A minibinder against dihydrofolate reductase

Target, dihydrofolate reductase from the Bacteroidota/Chlorobiota group: MTSLVVAVAENNIIGIQGKLPWRLSDDLKFFKHLTENHVLIMGRKTFESLPKKLPNRVHIIVTRNRKYNLDDDDCFVVSCLDEALDFSKTFFGKQAFVIGGGEIYQQALEKKIVDKIYMTRVKAKPEGDTFFMNTNWDNWQEKSRTSFFKGEKNEFDFDIVELIKK

Starting binder, 72 residues: MKFFDVFPPELIDRFIDYAREGREELFDNFWKFLKREARRLGYDPFRDLFEDYAGESDAEIRRRIFRELRRQ

Co-folded model of the target and the binder:
């Protein structure tokens, strides 16, 4: 099973200069709990934007740079998304989560390899330079929705929506 | 090789296929994965699972195995 995990603003922004344009502590907690003990698939820029490697999960990093190497038993480098998906199958009993960036999201949706989407809909219109592609939502069904509110730990209201293929 | 005996046959078959197809990068990733899994299971991959550990480096052993499997 392959899932896509994304936080998207009302104006379709997902990032600015390789970083999230918001701080949503409850969304980060959800993300860490959801993906713990599983496989993360991401582009090199997304991996490098992490302040540190997330513990207790496998990282598969997609880059065309053949000299890119990581000396970490839980990090693996591949040259394209298809290789990442194929290699993720070696981790029996683990799910794969596509976590960005924008190019990797676009490829995953275009290849129609995503079974489930965990979408955080952020109630804001921030500035940004990276957009989530338009997707035909007619083939997706909302399974659940959980609402979170602005406060000391969350800069904005947001919903976490689970989408499954019809 | 004893190293491969600790893993399901379908994993080993995929590893062999990467070598036969000349996909060295995926072979190298799978090599790293198999060693990681051996350690997680409590083995030292070189001391416990290779019959003849002669002080070869990881890269030397990996390249030798890649060449052997590719010839088949």
């Amino acid at each position: 099973m392959t899932s896509l995990v994304v936080a998207v603003a009302e104006n379709n922004i997902i990032g600015i200069q390789g970083k999230l344009p918001w701080r949503l502590s409850d969304d980060l907690k959800f993300f860490k709990h959801l993906t713990e003990n599983h496989v993360l698939i991401m582009g090199r820029k997304t991996f490098e934007s992490l302040p540190k490697k997330l513990p207790n999960r496998v990282h598969i990093i997609v880059t065309r740079n053949r000299k890119y190497n990581l000396d970490d038993d839980d990090c693996f480098v591949v040259s394209c998304l298809d290789e990442a998906l194929d290699f993720s199958k070696t981790f029996f009993g683990k799910q794969a989560f596509v976590i960005g960036g924008g190019e990797i999201y676009q490829q995953a949706l275009e290849k129609k390899i995503v079974d489930k989407i965990y979408m955080t809909r952020v109630k804001a219109k921030p500035e940004g330079d990276t957009f989530f592609m338009n997707t035909n939502w007619d083939n997706w069904q909302e399974k659940s929705r959980t609402s979170f509110f602005k406060g000391e730990k969350n800069e904005f209201d947001f919903d976490i929506v689970e989408l499954i293929k019809k | 090789m004893k190293f491969f005996d600790v893993f399901p046959p379908e994993l080993i078959d995929r590893f062999i296929d990467y070598a036969r197809e000349g996909r060295e990068e995926l072979f190298d990733n799978f090599w790293k994965f198999l060693k990681r899994e051996a350690r997680r299971l409590g083995y030292d991959p070189f001391r416990d699972l290779f019959e003849d550990y002669a002080g070869e480096s990881d890269a030397e052993i990996r390249r030798r195995i890649f060449r052997e499997l590719r010839r088949q």

The site comprised a target strand (C75 to V78), a helix bearing E83, D86, F87, K89 and T90, and adjoining loops, including acidic D72 and D73 and aromatic F91 and F92. The binder faced it with its first two helices. All structures and outcomes here are computational predictions, with no measurement of affinity behind them. Each step was compared with the incumbent, the best design up to that point.

Step 1. N29R and F33Y altered binder helix 2. N29 had rested against target F76 and F87 and hydrogen-bonded to the V77 backbone, while F33 had contacted F76, T90 and F91. The variant ranked far lower, and no reliable binding mode emerged. Arginine may have been too long for the space asparagine filled, though the pairing left the cause open.

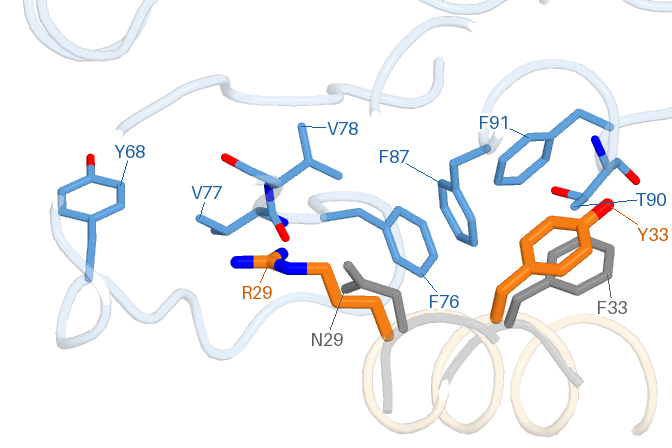
N29R and F33Y laid onto the earlier pose near target F76, V77, F87 and F91, with old side chains gray, new ones orange and target residues blue. Each close-up shows one of several predicted models, with close polar atoms joined by dashes; some don't hold up in repeat predictions, and the text doesn't count them.

Step 2. In helix 1, L11F replaced a leucine lying against target T90, and R14I removed a salt bridge to D86. The ranking was essentially unchanged, and the incumbent stayed. F11 only grazed F92 and I14 found no lasting partner. Binder R23 picked up a bridge to D86, which may have compensated.

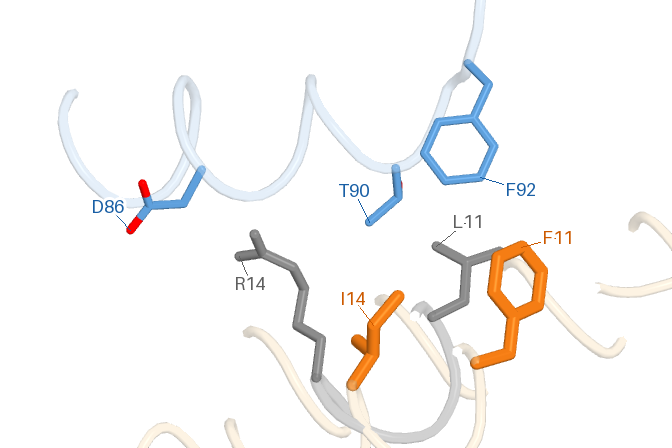
R14I and L11F beside target D86, T90 and F92.

Step 3. P8I changed a loop proline that brushed target F92. K32M changed a lysine that lay against D73 and F76 and hydrogen-bonded to the backbone of L70, D72 and C75. The pair ranked far lower and could not be placed with confidence. Methionine cannot donate hydrogen bonds to backbone carbonyls, a plausible cause, although losing proline's rigidity could also have mattered.

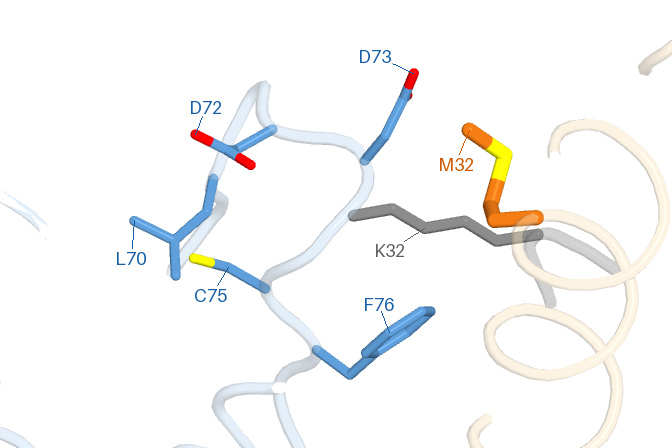
K32M among target L70, D72, D73, C75 and F76.

Step 4. E25K reversed the charge of a glutamate that bridged to target R66 but sat near the like-charged E83. It ranked about level and was not kept. The lysine hydrogen-bonded to N69 and the Y68 backbone and leaned on V77, apparently trading one set of polar partners for another of similar worth.

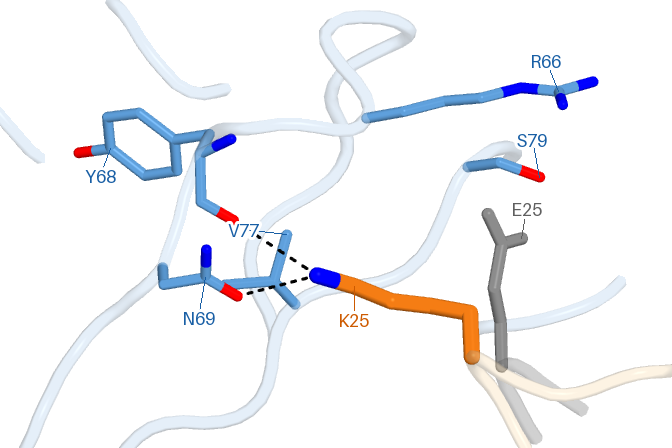
E25K near target R66, Y68, N69 and V77.

Step 5. N29F and F33M replaced the asparagine bonded to the target's V77 backbone and the ring against F76, T90 and F91. This design ranked far lower, with its placement uncertain. Phenylalanine lacks asparagine's hydrogen-bonding amide, and methionine lacks a flat aromatic face, so either substitution could have been responsible.

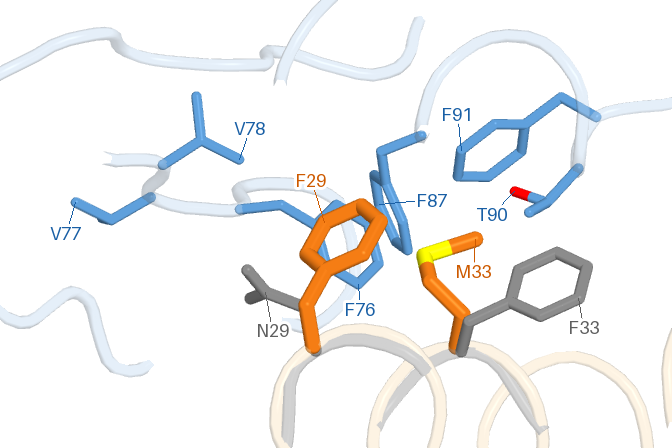
N29F and F33M laid onto the earlier pose near target F76, V77, F87 and F91.

Step 6. L26E affected a leucine resting on target E83. R36N affected an arginine that bridged to D74 and both lay against D73 and bonded to its backbone. Together they ranked far lower, leaving no dependable model of the complex. A new carboxylate beside E83 would be expected to repel it, though the shorter residue at 36 may have contributed.

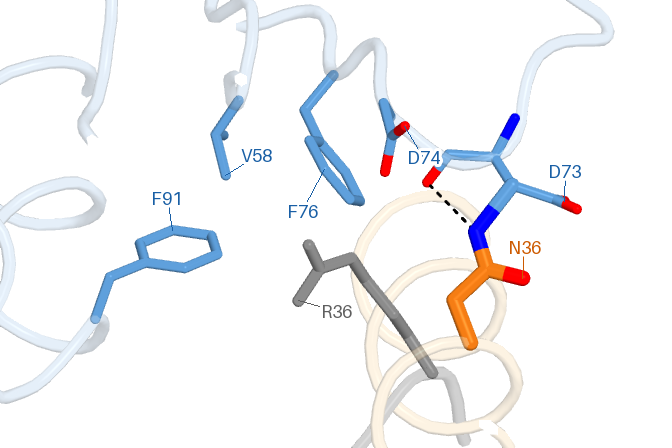
R36N near target D73, D74 and F76.

Step 7. N29D turned the amide at the target's V77 backbone into a carboxylate, while Q72R changed a binder residue with no regular target contact. The result ranked far lower and had no well-defined binding mode. Suspicion fell on aspartate, which keeps asparagine's shape but cannot donate a hydrogen bond and would put a charge against target F76 and F87.

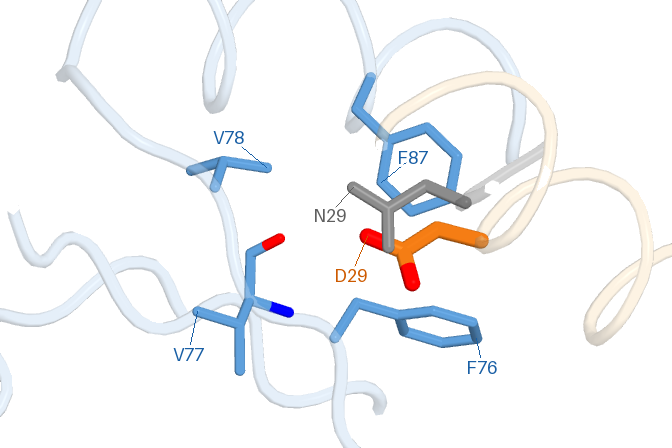
N29D beside target F76, V77 and F87.

Step 8. R23N and L26I changed neighbors of target E83, the arginine having bridged to it and the leucine having lain against it. The ranking hardly moved, so the starting design remained the incumbent. I26 preserved the packing, whereas N23 scarcely reached E83, suggesting that this salt bridge was dispensable.

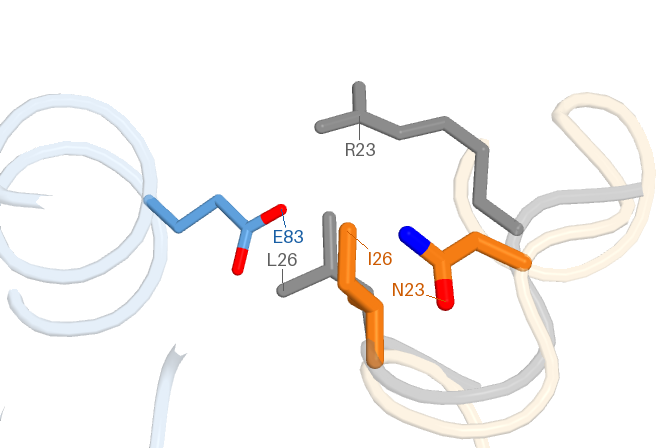
L26I and R23N beside target E83.

Step 9. E25Q neutralized the glutamate paired with target R66, and R36L replaced the arginine engaging D73 and D74. The variant ranked lower, and its position on the target was unresolved. Both salt bridges were forfeited, but E25K had given up the first without penalty, so that loss alone was an unlikely explanation.

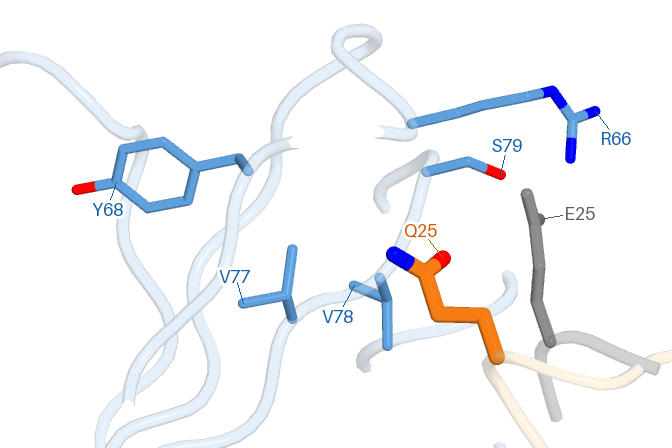
E25Q near target R66, Y68 and S79.

Step 10. Y18F removed a hydroxyl bonded to target D86, and R36I again replaced the arginine at D73 and D74. This pair ranked higher and became the incumbent. F18 lightly touched T90, and I36 packed against D73. Binder R23 gained a bridge to D86, while E25 left R66 for V78 and the S79 backbone. The interface may have settled into a better fit, but neither substitution could be credited alone.

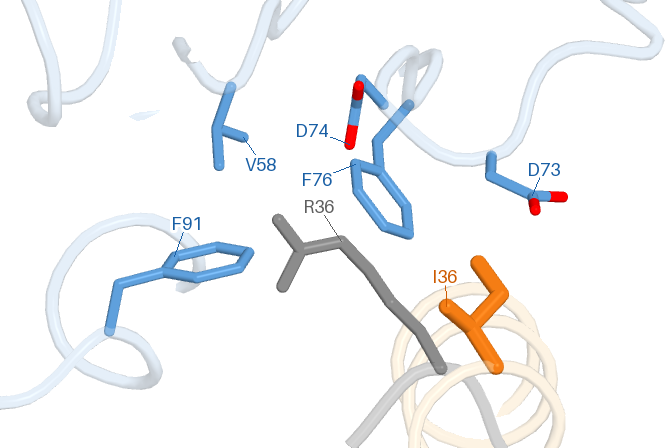
R36I near target D73, D74 and F76.

Step 11. E10Q neutralized a glutamate now resting on target F92, and I36K replaced the isoleucine against D73. The design ranked lower, although Q10 kept its contact and K36 both packed on D73 and bridged to D74. The contacts did not explain the decline, but they showed that an added salt bridge was no guarantee of improvement.

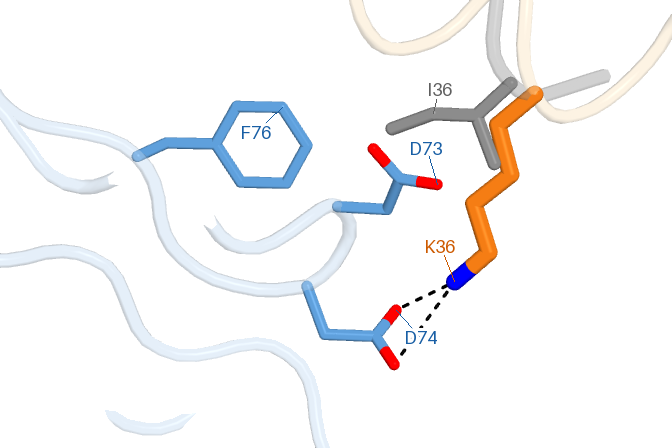
I36K beside target D73, D74 and F76.

Step 12. F30A removed a helix 2 ring that had pressed against target F87 and T90. It ranked higher and was carried forward. The alanine made only glancing contact with F87, but binder R14 now bridged to D86, lay along K89 and hydrogen-bonded to T90. The bulky ring had probably kept helix 1 from seating closely against the target helix.

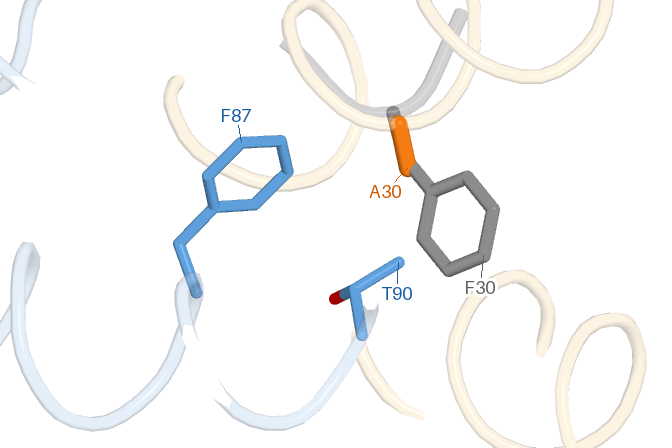
F30A facing target F87 and T90.

Step 13. L11F enlarged a leucine now against target F92, and F18Y restored the hydroxyl to a ring skimming D86, F87 and T90. The combination ranked lower. F11 lay on T90 instead, and Y18 remained marginal. Binder E10 lost F92, and R14 lost its hydrogen bonds to T90 and the D86 backbone. Added bulk may have disturbed the newly seated helix.

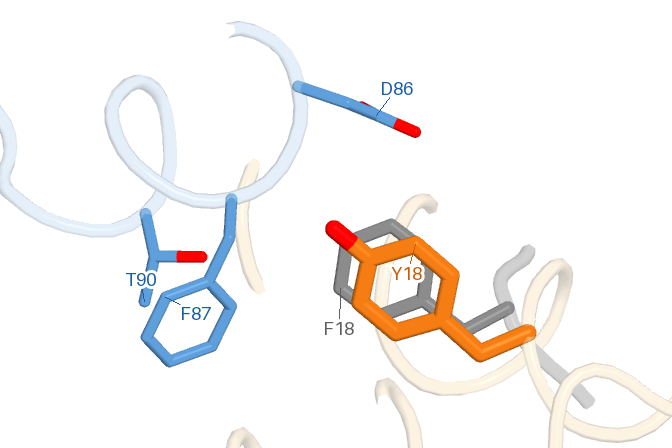
F18Y near target D86, F87 and T90.

Step 14. E25Y replaced the glutamate at target V78 and S79, and N29R replaced the asparagine at F76, V77 and F87. The variant ranked far lower. Y25 spread over R66, V78, S79 and E83 without hydrogen-bonding to S79. R29 still reached V77 and F87 but lost F76. Binder L11 lost F92, and R14 lost its D86 bridge and T90 hydrogen bond, as though the larger side chains had levered the binder away.

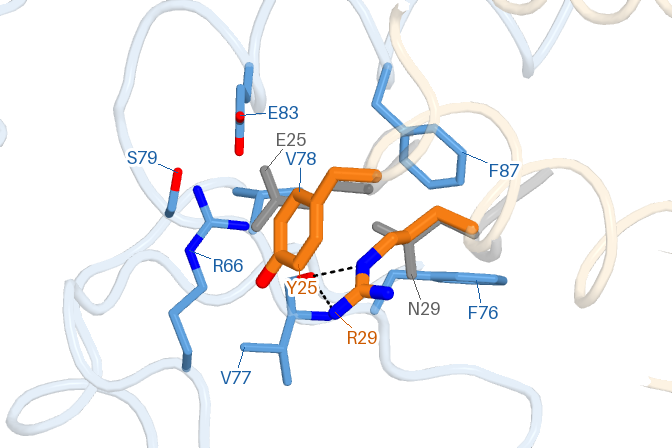
E25Y and N29R near target F76, V77, S79, E83 and F87.

Step 15. R14E reversed the charge of the arginine that bonded to target D86 and T90 and lay across K89 and F92. It ranked lower. The glutamate retained only a faint contact with F92, and binder L26 lost D86. Repulsion from D86 probably added to the lost bonds, since the uncharged isoleucine of step 2 had been tolerated, albeit in an earlier design.

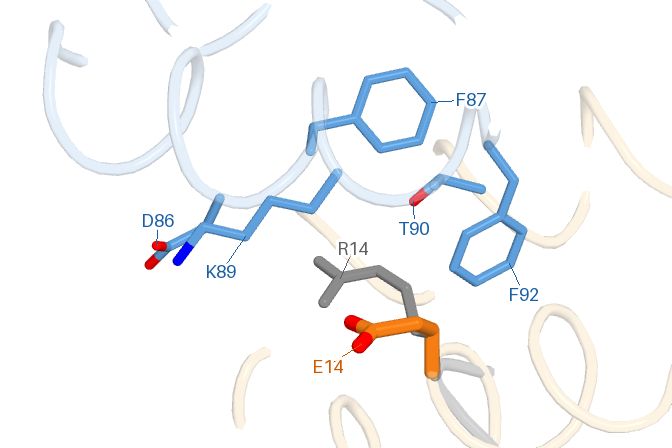
R14E among target D86, K89, T90 and F92.

Step 16. K32R changed the lysine bonded to the backbone of target L70, D72 and C75, while R39E changed an arginine then without a steady partner. This pair ranked lower. R32 kept D72, C75 and F76 but lost L70, E39 made no lasting contact, and binder R14 lost its D86 bridge and its hold on F92 and hydrogen bond to T90. Lysine's compact tip may have fitted the carbonyls better, though E39 also brought negative charge toward an acidic loop.

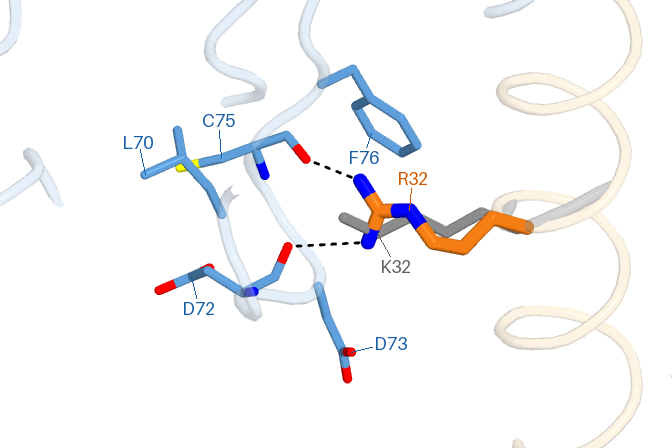
K32R among target L70, D72, C75 and F76.

Step 17. I16V trimmed a helix 1 residue that did not engage the target, and F33Y added a hydroxyl to the ring against target F76, T90 and F91. The design ranked higher and became the incumbent. Y33 kept the same partners and V16 stayed out of the interface, so contacts did not account for the gain. Tyrosine's acceptability here suggested that N29R had been the main liability in step 1.

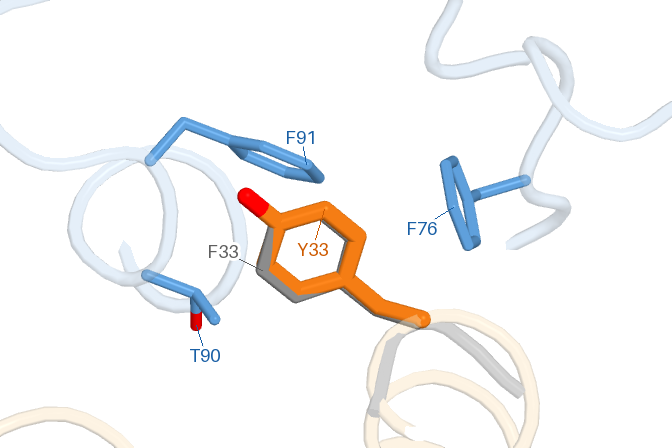
F33Y against target F76, T90 and F91.

The best design, from step 17, carried I16V, Y18F, F30A, F33Y and R36I. It ranked far higher than the start and had a confidently predicted interface.

Final binder: MKFFDVFPPELIDRFVDFAREGREELFDNAWKYLKIEARRLGYDPFRDLFEDYAGESDAEIRRRIFRELRRQ

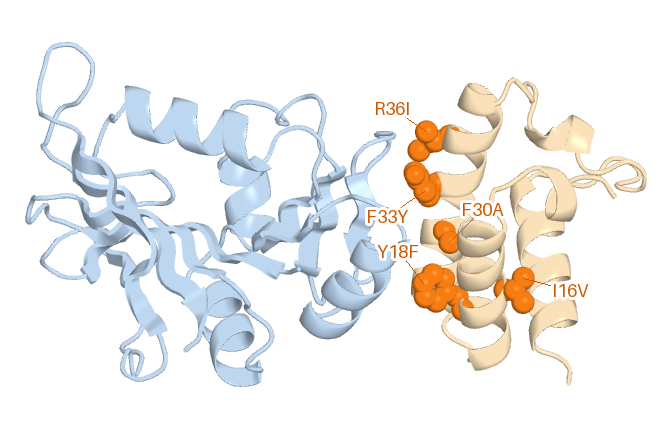
The final complex, with the target pale blue, the binder pale orange and side chains that differ from the start as orange spheres.

The predictions favored a binder that combined hydrogen bonds to the target's backbone with packing on its aromatic patch. On helix 2, that meant asparagine at 29 for V77, F76 and F87, lysine at 32 for the backbone of L70, D72 and C75, and an aromatic ring at 33 for F76, T90 and F91. Every variant altering 29 or 32 ranked lower, although each carried another substitution. The clearest preferences, from single substitutions, were for a small residue at 30 and for arginine over glutamate at 14, facing D86 and T90. Leucine at 11, phenylalanine at 18, an aliphatic residue at 26 and isoleucine at 36 completed the favored surface, while 23 and 25 accepted some polar alternatives. The models argued against bulk at 29 or 30, against new acidic residues facing E83 or D86, and against assuming that more contacts would mean tighter predicted binding.